# Mutations in an antibody Fv directed at cytochrome c2

The target is cytochrome c2 from Rubrivivax gelatinosus.

Target sequence: ATPAELATKAGCAVCHQPTAKGLGPSYQEIAKKYKGQAGAPALMAERVRKGSVGIFGKLPMTPTPPARISDADLKLVIDWILKTP

Starting Fv, with heavy and light chains each numbered sequentially: VH: QVQLQESGPGLVKPSETLSLTCTVSGFSVSDSSLHWVRQAPGKGLEWLGVIFFGGWTAYNTPFTSRLTISVDTSKNQFSLKLSSVTAADTAVYYCARTERFVIAHWGQGTLVTVSS VL: EIVLTQSPDFQSVTPKEKVTITCRASQSVYILLHWYQQKPDQSPKLLIKHATTLESGIPSRFSGSGSGTDFTLTINSLEAEDAATYYCQQDDGLPYTFGQGTKLEIK

In silico complex, binder last:
């Protein structure tokens, strides 16, 4: 499955769109935030798994458990988001 | 009751590897993001790195080639290894734990001196 | 790297005075700014989380304000036990960083 398909299956697309804002930041905004941060994939994975408060000044993001997306598939999705132009 | 306690040698020779263990109680190492922070004598706090829930790690830029943080779930411990140490690595080393998105629980700290 | 600059570096204060410590971030960290107290020979203690939220067990004379780049820790009616070094810390982005610290001493 493509990273986009994995993200949709995991429920990411409910709040996140490629370039337009939804309930959460776009993938483009996410990529821009993390660009240049060493260790960004790890921080993004943590925020996906535990949720977050106040990131981008936005509403809390709810946790996404391993049952919704495996660690391996999550890595593929994160790497794909980080390449968003 | 959440507790963290650092342990390891207080003296390390230059070029060798500094190795510390944090023993925790009141929570599982697999349930939290776990950090190492150090403080050189008379200086401020320096964040070294973290092992996040799920096992991903991130390290402060100067340490990416020398630092390893790992967990031992069977002993409820996590550890720091810092290779190729110099006198500049002399510091009090703290282990710490994230609760509700923020570093909230700290060990008491252990002084490690790097000296020939 | 997000640099946190605290002001002042050092302040000698009289008990019962109001004390204000500032922290300025080199870029917006939204509300992801936290305050710690460290007394001599002790580990840091969390005081304020997410800019304004008082940690459980911390006296109400401590408060925090700000968002974005400019943050303030306020101690209303300083007590002798508040002599310590105070650090701001951000976890918006990697690497996580601390301010350089503000040392408060009692006159």
């Amino acid at each position: 499955a493509t990273p986009a398909e994995l993200a949709t299956k995991a429920g990411c697309a409910v709040c996140h769109q490629p370039t337009a804002k939804g309930l959460g930041p776009s993938y483009q905004e996410i990529a821009k935030k993390y660009k240049g941060q060493a260790g960004a994939p790890a921080l993004m994975a943590e925020r996906v798994r535990k949720g977050s408060v106040g990131i981008f000044g936005k509403l809390p993001m709810t946790p996404t458990p391993p049952a919704r997306i495996s660690d391996a598939d999550l890595k593929l999705v994160i790497d794909w988001i980080l390449k968003t132009p | 009751q959440v507790q963290l306690q650092e342990s390891g040698p207080g003296l390390v020779k230059p070029s060798e590897t500094l190795s510390l263990t944090c023993t925790v109680s009141g929570f599982s190492v697999s349930d939290s993001s776990l950090h190492w922070v150090r403080q050189a004598p008379g200086k401020g706090l320096e964040w070294l790195g973290v092992i996040f829930f799920g096992g991903w790690t991130a390290y402060n830029t100067p340490f990416t080639s020398r630092l390893t943080i790992s967990v031992d779930t069977s002993k409820n411990q996590f550890s720091l290894k810092l290779s190729s140490v110099t006198a500049a690595d002399t510091a009090v080393y703290y282990c710490a734990r994230t609760e509700r998105f923020v570093i909230a629980h700290w060990g008491q700290g252990t002084l490690v001196t790097v000296s020939s | 790297e997000i640099v946190l600059t605290q002001s002042p570096d050092f302040q000698s204060v009289t008990p019962k005075e109001k004390v204000t410590i500032t922290c300025r971030a080199s870029q917006s960290v939204y509300i992801l700014l936290h305050w710690y107290q460290q007394k001599p020979d002790q580990s840091p203690k969390l005081l304020i989380k997410h800019a304004t939220t008082l940690e459980s067990g911390i006296p109400s004379r401590f408060s925090g304000s700000g968002s974005g780049t400019d943050f303030t820790l306020t101690i209303n009616s300083l007590e002798a036990e508040d002599a310590a070094t105070y650090y701001c810390q951000q976890d918006d982005g990697l690497p996580y960083t601390f301010g350089q610290g503000t040392k408060l001493e009692i006159k």

All structures and outcomes described here are computational predictions, and none has been measured in an experiment.

Trial 1. What heavy T57R with light Y30N does to predicted binding, relative to the starting baseline, is essentially nothing. Heavy position 57, in CDR-H2, only grazes target Ala42 as either threonine or arginine. In CDR-L1, light Tyr30 lies against target Phe56 and Gly57, whereas asparagine forms a hydrogen bond to the backbone of target Ile55. The polar contact may compensate for the lost ring packing. Neither mutation is kept.

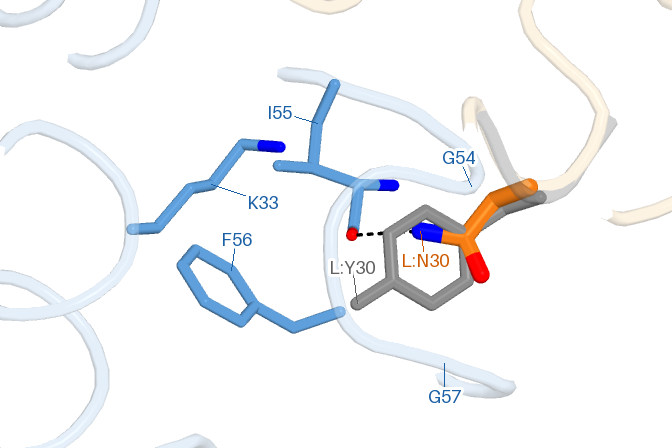
Light Y30N beside target Ile55, Phe56 and Gly57, with the old side chain in gray, the new one in orange and target residues in blue. The close-ups each come from a single predicted structure, whose polar contacts are dashed; the text goes by what most predictions agree on, which may be fewer bonds.

Trial 2. The binder with heavy F52M/F53Q and light L32S/G93Q is predicted to be comparable to the baseline. In CDR-H2, heavy Met52 covers target Ala42, Leu43 and Glu46 as phenylalanine does, suggesting that a flexible nonpolar chain can stand in for the ring. Heavy Gln53 loses a backbone hydrogen bond to target Glu46 but gains a hydrogen bond to Lys50. The small light Ser32 largely withdraws from target Ile55, while light Gln93, in CDR-L3, reaches target Gln37. Gains and losses may cancel, and the baseline stands.

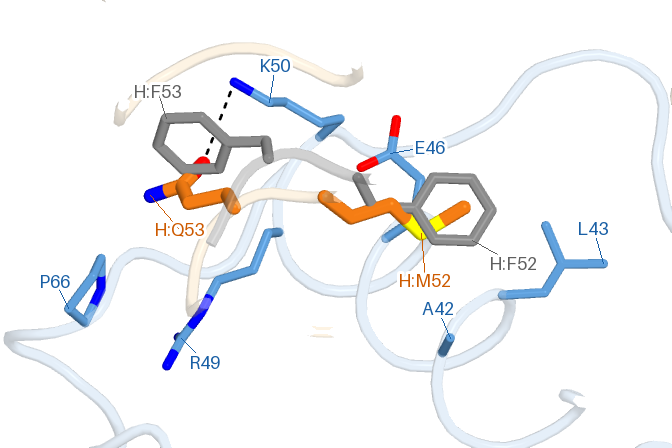
Heavy F52M/F53Q with target Ala42, Leu43, Glu46, Arg49 and Lys50.

Trial 3. Heavy F52Y/W56L with light Y30Q/D92Y gives a worse predicted binder. In the baseline, heavy Phe52 and Trp56 cover the target helix around Ala42, and light Tyr30 meets the target loop at Phe56. Light Asp92, in CDR-L3, forms a salt bridge with target Lys33 and a backbone hydrogen bond to Arg47. The mutations remove two of these rings and the negative charge, any of which could matter. The variant cannot be placed reliably on the target, so its contacts are unknown, and it is discarded.

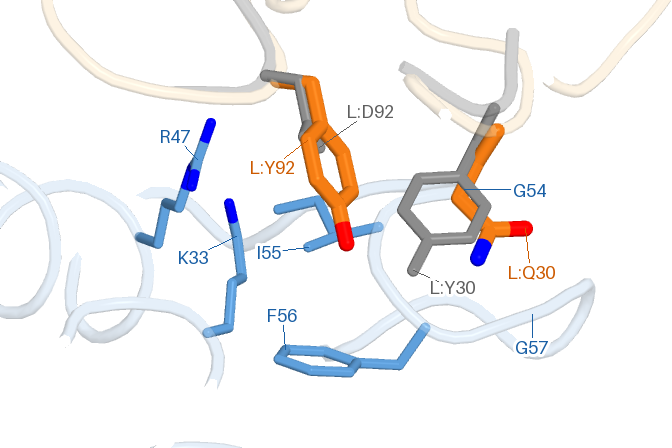
Light Y30Q/D92Y with target Lys33, Arg47 and the loop from Gly54 to Gly57.

Trial 4. The variant carrying heavy S33T/F52Y/A104E and light I31K is expected to bind less tightly than the baseline. Beforehand, heavy Ser33 in CDR-H1 hydrogen-bonds to target Glu46, which heavy Phe52 also touches. Light Ile31 rests on target Gly54, and heavy Ala104 in CDR-H3 has no stable contact. An added methyl and hydroxyl might crowd target Glu46, but two new charges arrive with them, and there is no dependable structure to distinguish these explanations. The baseline is retained.

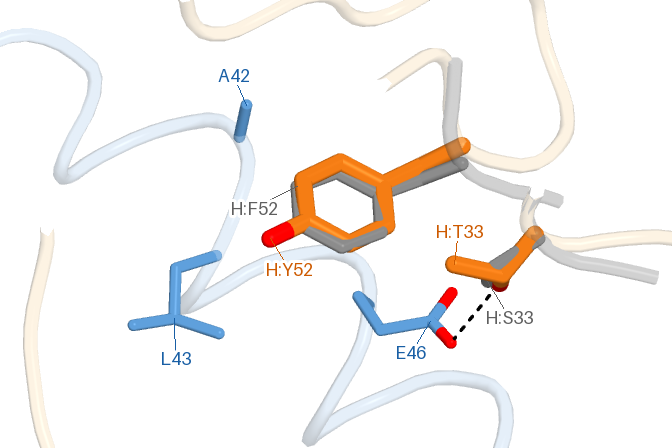
Heavy S33T/F52Y with target Ala42, Leu43 and Glu46.

Trial 5. With heavy A58L and light Y30L, the modelled association seems to deteriorate. Heavy Ala58, in CDR-H2, just brushes target Gly39, and light Tyr30 lies on target Phe56 and Gly57. The variant's binding geometry is uncertain. Since trial 1 tolerates loss of the tyrosine, the missing ring alone is an unlikely explanation. Leucine may be too large at heavy 58, or unable to supply a compensating hydrogen bond at light 30. Both mutations are dropped.

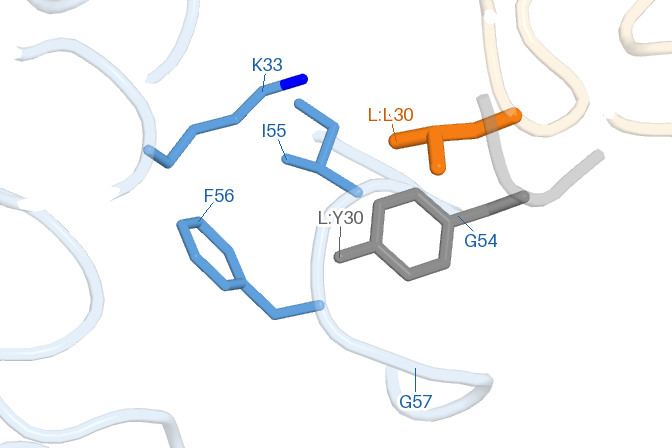
Light Y30L with target Lys33 and the loop from Gly54 to Gly57.

Trial 6. The prediction for heavy F52Y with light D92F places it below the baseline. Tyrosine adds a hydroxyl to a ring that sits on target Ala42, Leu43 and Glu46, while phenylalanine removes the carboxylate paired with target Lys33. No trustworthy complex emerges, and the pair is set aside. All three variants containing heavy Tyr52 have fared worse, but each carries other mutations, so its own contribution is unresolved.

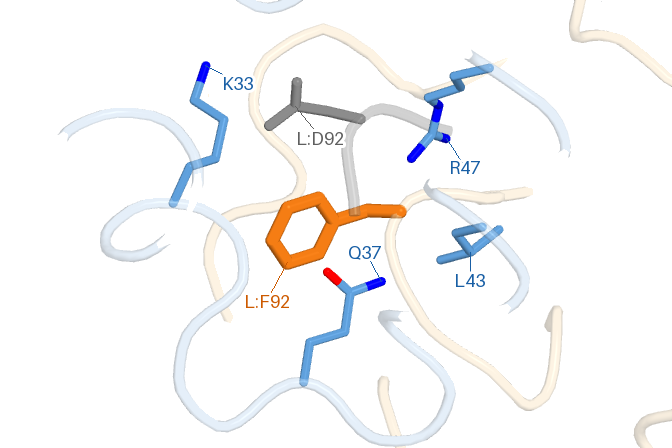
Light D92F with target Lys33, Gln37, Leu43 and Arg47.

Trial 7. The predicted effect of heavy F53S/F101L is to improve binding over the baseline. Heavy Ser53 gives up the ring's packing against target Arg49 and Lys50, but keeps the backbone hydrogen bond to Glu46 and adds a second hydrogen bond to that residue. A small hydroxyl side chain is a natural partner for a carboxylate. In CDR-H3, heavy Leu101 preserves contact with target Gly51, Ser52 and Val53 and also meets Lys50. Either change could account for the gain, and both enter the new baseline.

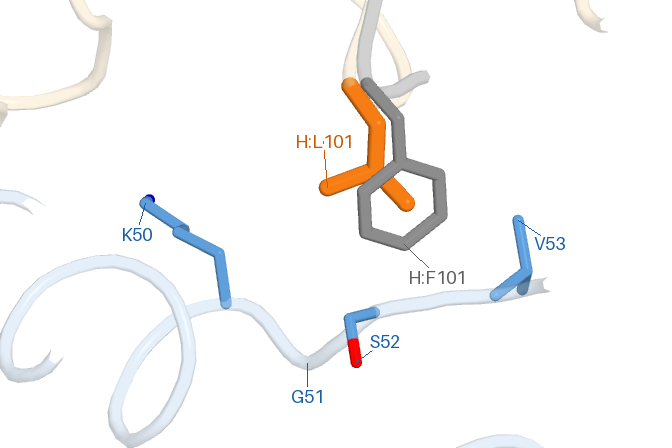
Heavy F101L with target Lys50, Gly51, Ser52 and Val53.

Trial 8. The binder with heavy S32A/T57I/A58V and light G93N is predicted to be slightly stronger than the baseline. Heavy Val58 settles against target Gly39, which alanine does not steadily reach in this baseline. Light Asn93 lies against target Gln37, which glycine only skims. Heavy Ala32 and Ile57 make no persistent contact. Modestly larger side chains therefore appear to fill space beside this target loop, although no mutation is tested alone. All four are carried forward.

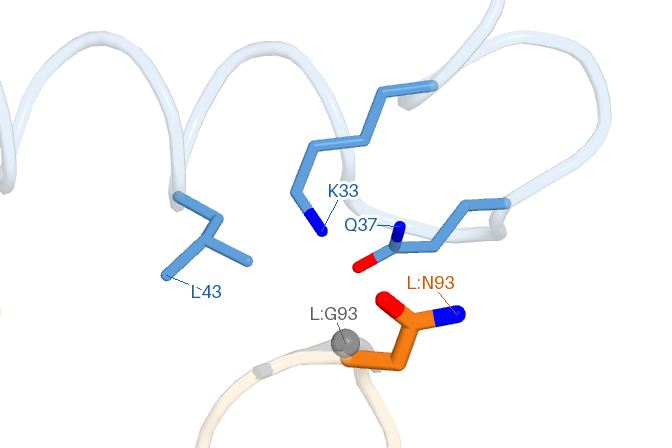
Light G93N with target Lys33, Gln37 and Leu43.

Trial 9. Heavy V58A with light N93T yields a worse binder in the prediction. Light Thr93 still meets target Gln37, but heavy Ala58 loses target Gly39. Elsewhere, heavy Ser53 loses its backbone hydrogen bond to target Glu46, and heavy Trp56 picks up target Asp71 and Leu74. These changes suggest that CDR-H2 shifts without the valine's support, though the threonine may contribute. The baseline is unchanged.

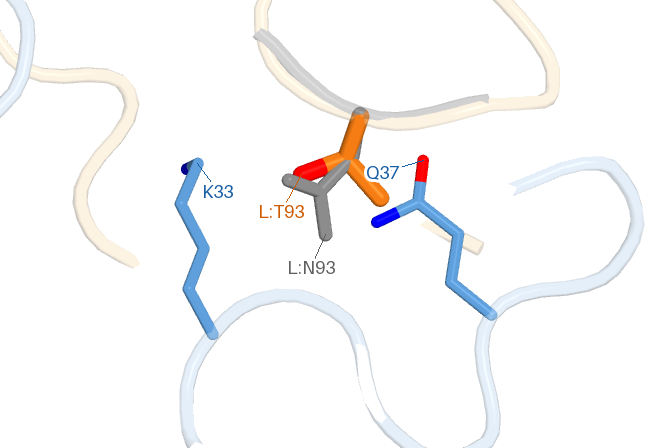
Light N93T with target Lys33 and Gln37.

Trial 10. The heavy G54S/R100G variant is computed to bind about as tightly as the baseline. Heavy position 54, in CDR-H2, stays at the margin of target Glu46, and heavy position 100, in CDR-H3, has no lasting contact before or after. Light Asn93 gains a hydrogen bond to target Lys33, while heavy Trp56 and Leu101 lose target Ala45 and Val53, respectively. These indirect changes may offset one another, and the pair is not adopted.

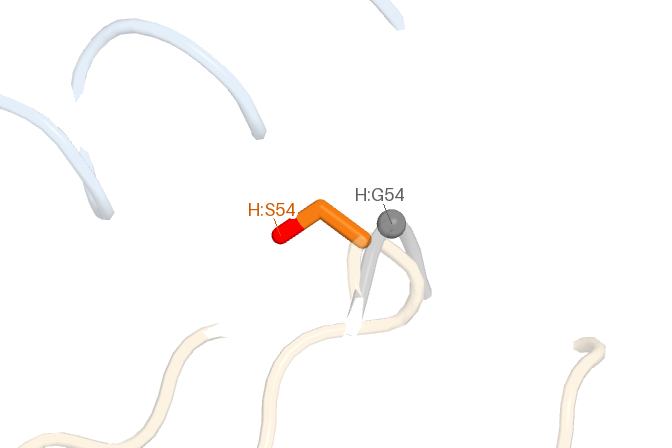
Heavy G54S, with no target residue near enough to be drawn.

Trial 11. With heavy S33N/V58L/L101Q and light D92W, the predicted association seems to deteriorate sharply. All four positions engage the target in the baseline: heavy Ser33 bonds to target Glu46, heavy Val58 meets target Gly39, heavy Leu101 covers target Lys50 to Val53, and light Asp92 pairs with target Lys33. The variant enlarges the first two, makes the third polar and replaces the acid with a bulky ring. Several contacts may fail together, but the modelled arrangement is too uncertain to show which. Nothing is kept.

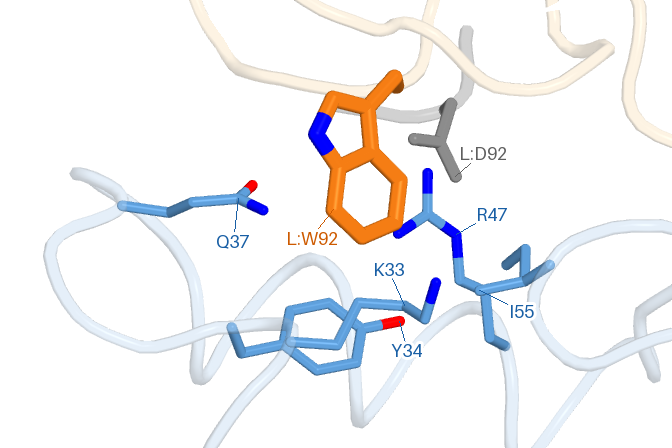
Light D92W with target Lys33, Tyr34, Gln37, Arg47 and Ile55.

Trial 12. Modelling of heavy S53F with light N93G, both returns to starting residues, places the variant below the baseline. Heavy Phe53 regains target Arg49 and Lys50 but retains only the backbone hydrogen bond to Glu46. Light Gly93 has no side chain to lay against target Gln37, and heavy Leu101 also loses target Val53. The restored aromatic packing apparently does not repay these losses, so the baseline keeps its serine and asparagine.

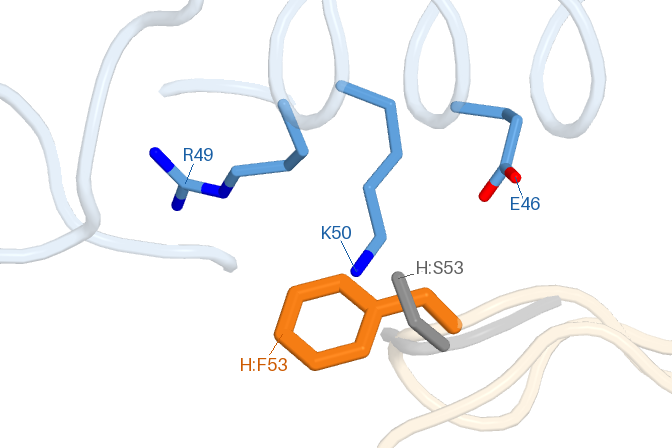
Heavy S53F with target Glu46, Arg49 and Lys50.

Trial 13. What heavy S53F/L101F does to predicted binding is reduce it greatly. This reversal of trial 7 again removes the serine's hydrogen bond to target Glu46. Heavy Phe101, however, touches the same target residues as leucine, Lys50 to Val53, and light Asn93 gains a hydrogen bond to target Lys33, so the contacts do not explain the size of the fall. The steeper decline than in trial 12 hints that leucine fits this surface better than a rigid ring. The baseline stays.

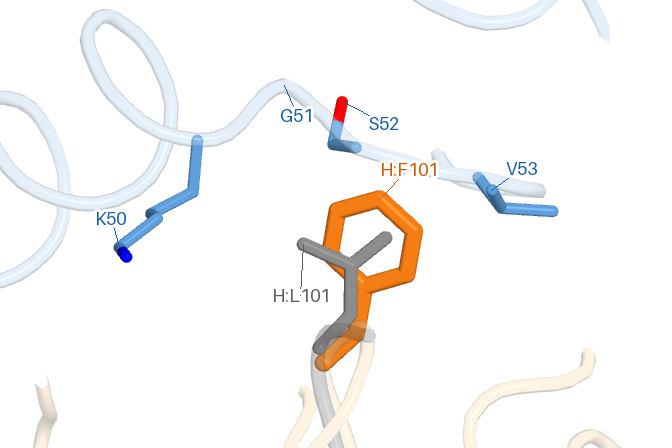
Heavy L101F with the target segment from Lys50 to Val53.

Trial 14. Heavy L101D with light H50V/N93L/L94T makes a worse predicted binder. Heavy Asp101 gives up nonpolar packing and brings a negative charge near target Glu46, probably causing repulsion; heavy Ser53 also loses its backbone bond to that glutamate. In CDR-L3, light Thr94 keeps target Leu43 and bonds to the backbone of Ala38, but forfeits leucine's contacts with Gln37 and Gly39. Light Val50, in CDR-L2, loses a faint contact with target Val53. Light Leu93 spreads across target Lys33, Tyr34 and Gln37 without rescuing the variant, which is discarded.

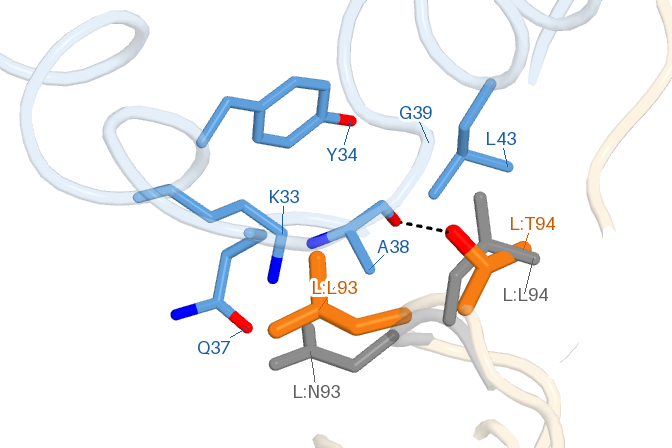
Light N93L/L94T with target Lys33, Tyr34, Gln37, Ala38, Gly39 and Leu43.

Trial 15. The heavy R100G/A104L variant is expected to bind slightly more tightly than the baseline. Neither CDR-H3 position holds a stable target contact before or after, so the contacts offer no explanation. An effect on the shape of the loop bearing heavy Leu101 is possible. Heavy R100G also appears in the neutral trial 10, which points tentatively to A104L or to the combination. Both mutations are kept.

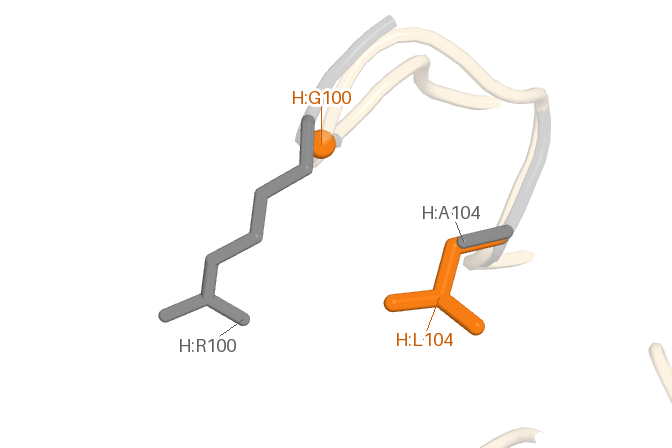
Heavy R100G/A104L, with no target residue close enough to appear.

The design from trial 15 is the best overall. It carries heavy S32A/F53S/T57I/A58V/R100G/F101L/A104L and light G93N, and is predicted to bind far better than the starting Fv, with moderate confidence in the modelled interface.

Final sequence: VH: QVQLQESGPGLVKPSETLSLTCTVSGFSVSDASLHWVRQAPGKGLEWLGVIFSGGWIVYNTPFTSRLTISVDTSKNQFSLKLSSVTAADTAVYYCARTEGLVILHWGQGTLVTVSS VL: EIVLTQSPDFQSVTPKEKVTITCRASQSVYILLHWYQQKPDQSPKLLIKHATTLESGIPSRFSGSGSGTDFTLTINSLEAEDAATYYCQQDDNLPYTFGQGTKLEIK

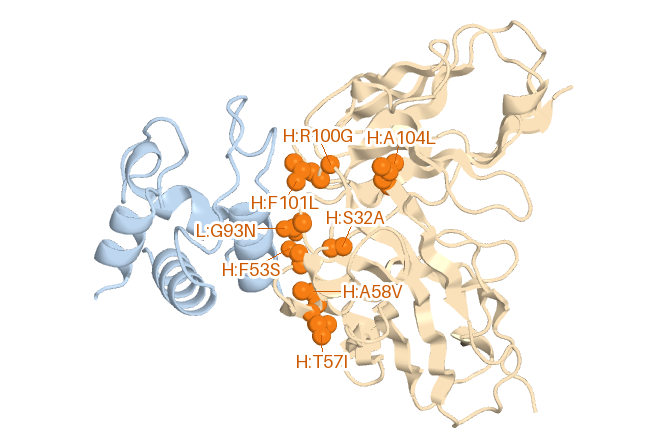
The final complex, with the target in pale blue, the binder in pale orange and side chains that differ from the start as orange spheres.

On the heavy chain, the predictions favor small hydrogen-bonding residues around target Glu46, supplied by heavy Ser33 and Ser53, with nonpolar packing on either side. Heavy Phe52 and Trp56 cover the target helix around Ala42, and methionine appears tolerable at heavy 52. Valine at heavy 58 suits target Gly39, and leucine at heavy 101 suits the target segment from Lys50 to Val53. The pairing of heavy Ser53 with Leu101 has the firmest support, since introducing it improves predicted binding and reversing it causes a large loss.

On the light chain, the predictions favor an acid at position 92 opposite target Lys33, a side chain such as asparagine at 93 against target Gln37, and leucine at 94 against target Gln37, Gly39 and Leu43. Light Asp91 and Asp92 make backbone hydrogen bonds to target Arg47, while light Tyr30, Ile31, Leu32 and His50 cover the target loop from Val53 to Ile55.

The predictions disfavor variants with aspartate or glutamine at heavy 101, phenylalanine at heavy 53, tyrosine at heavy 52, leucine at heavy 58 or an aromatic residue at light 92. Because every trial combines mutations, each of these single-position preferences remains an inference.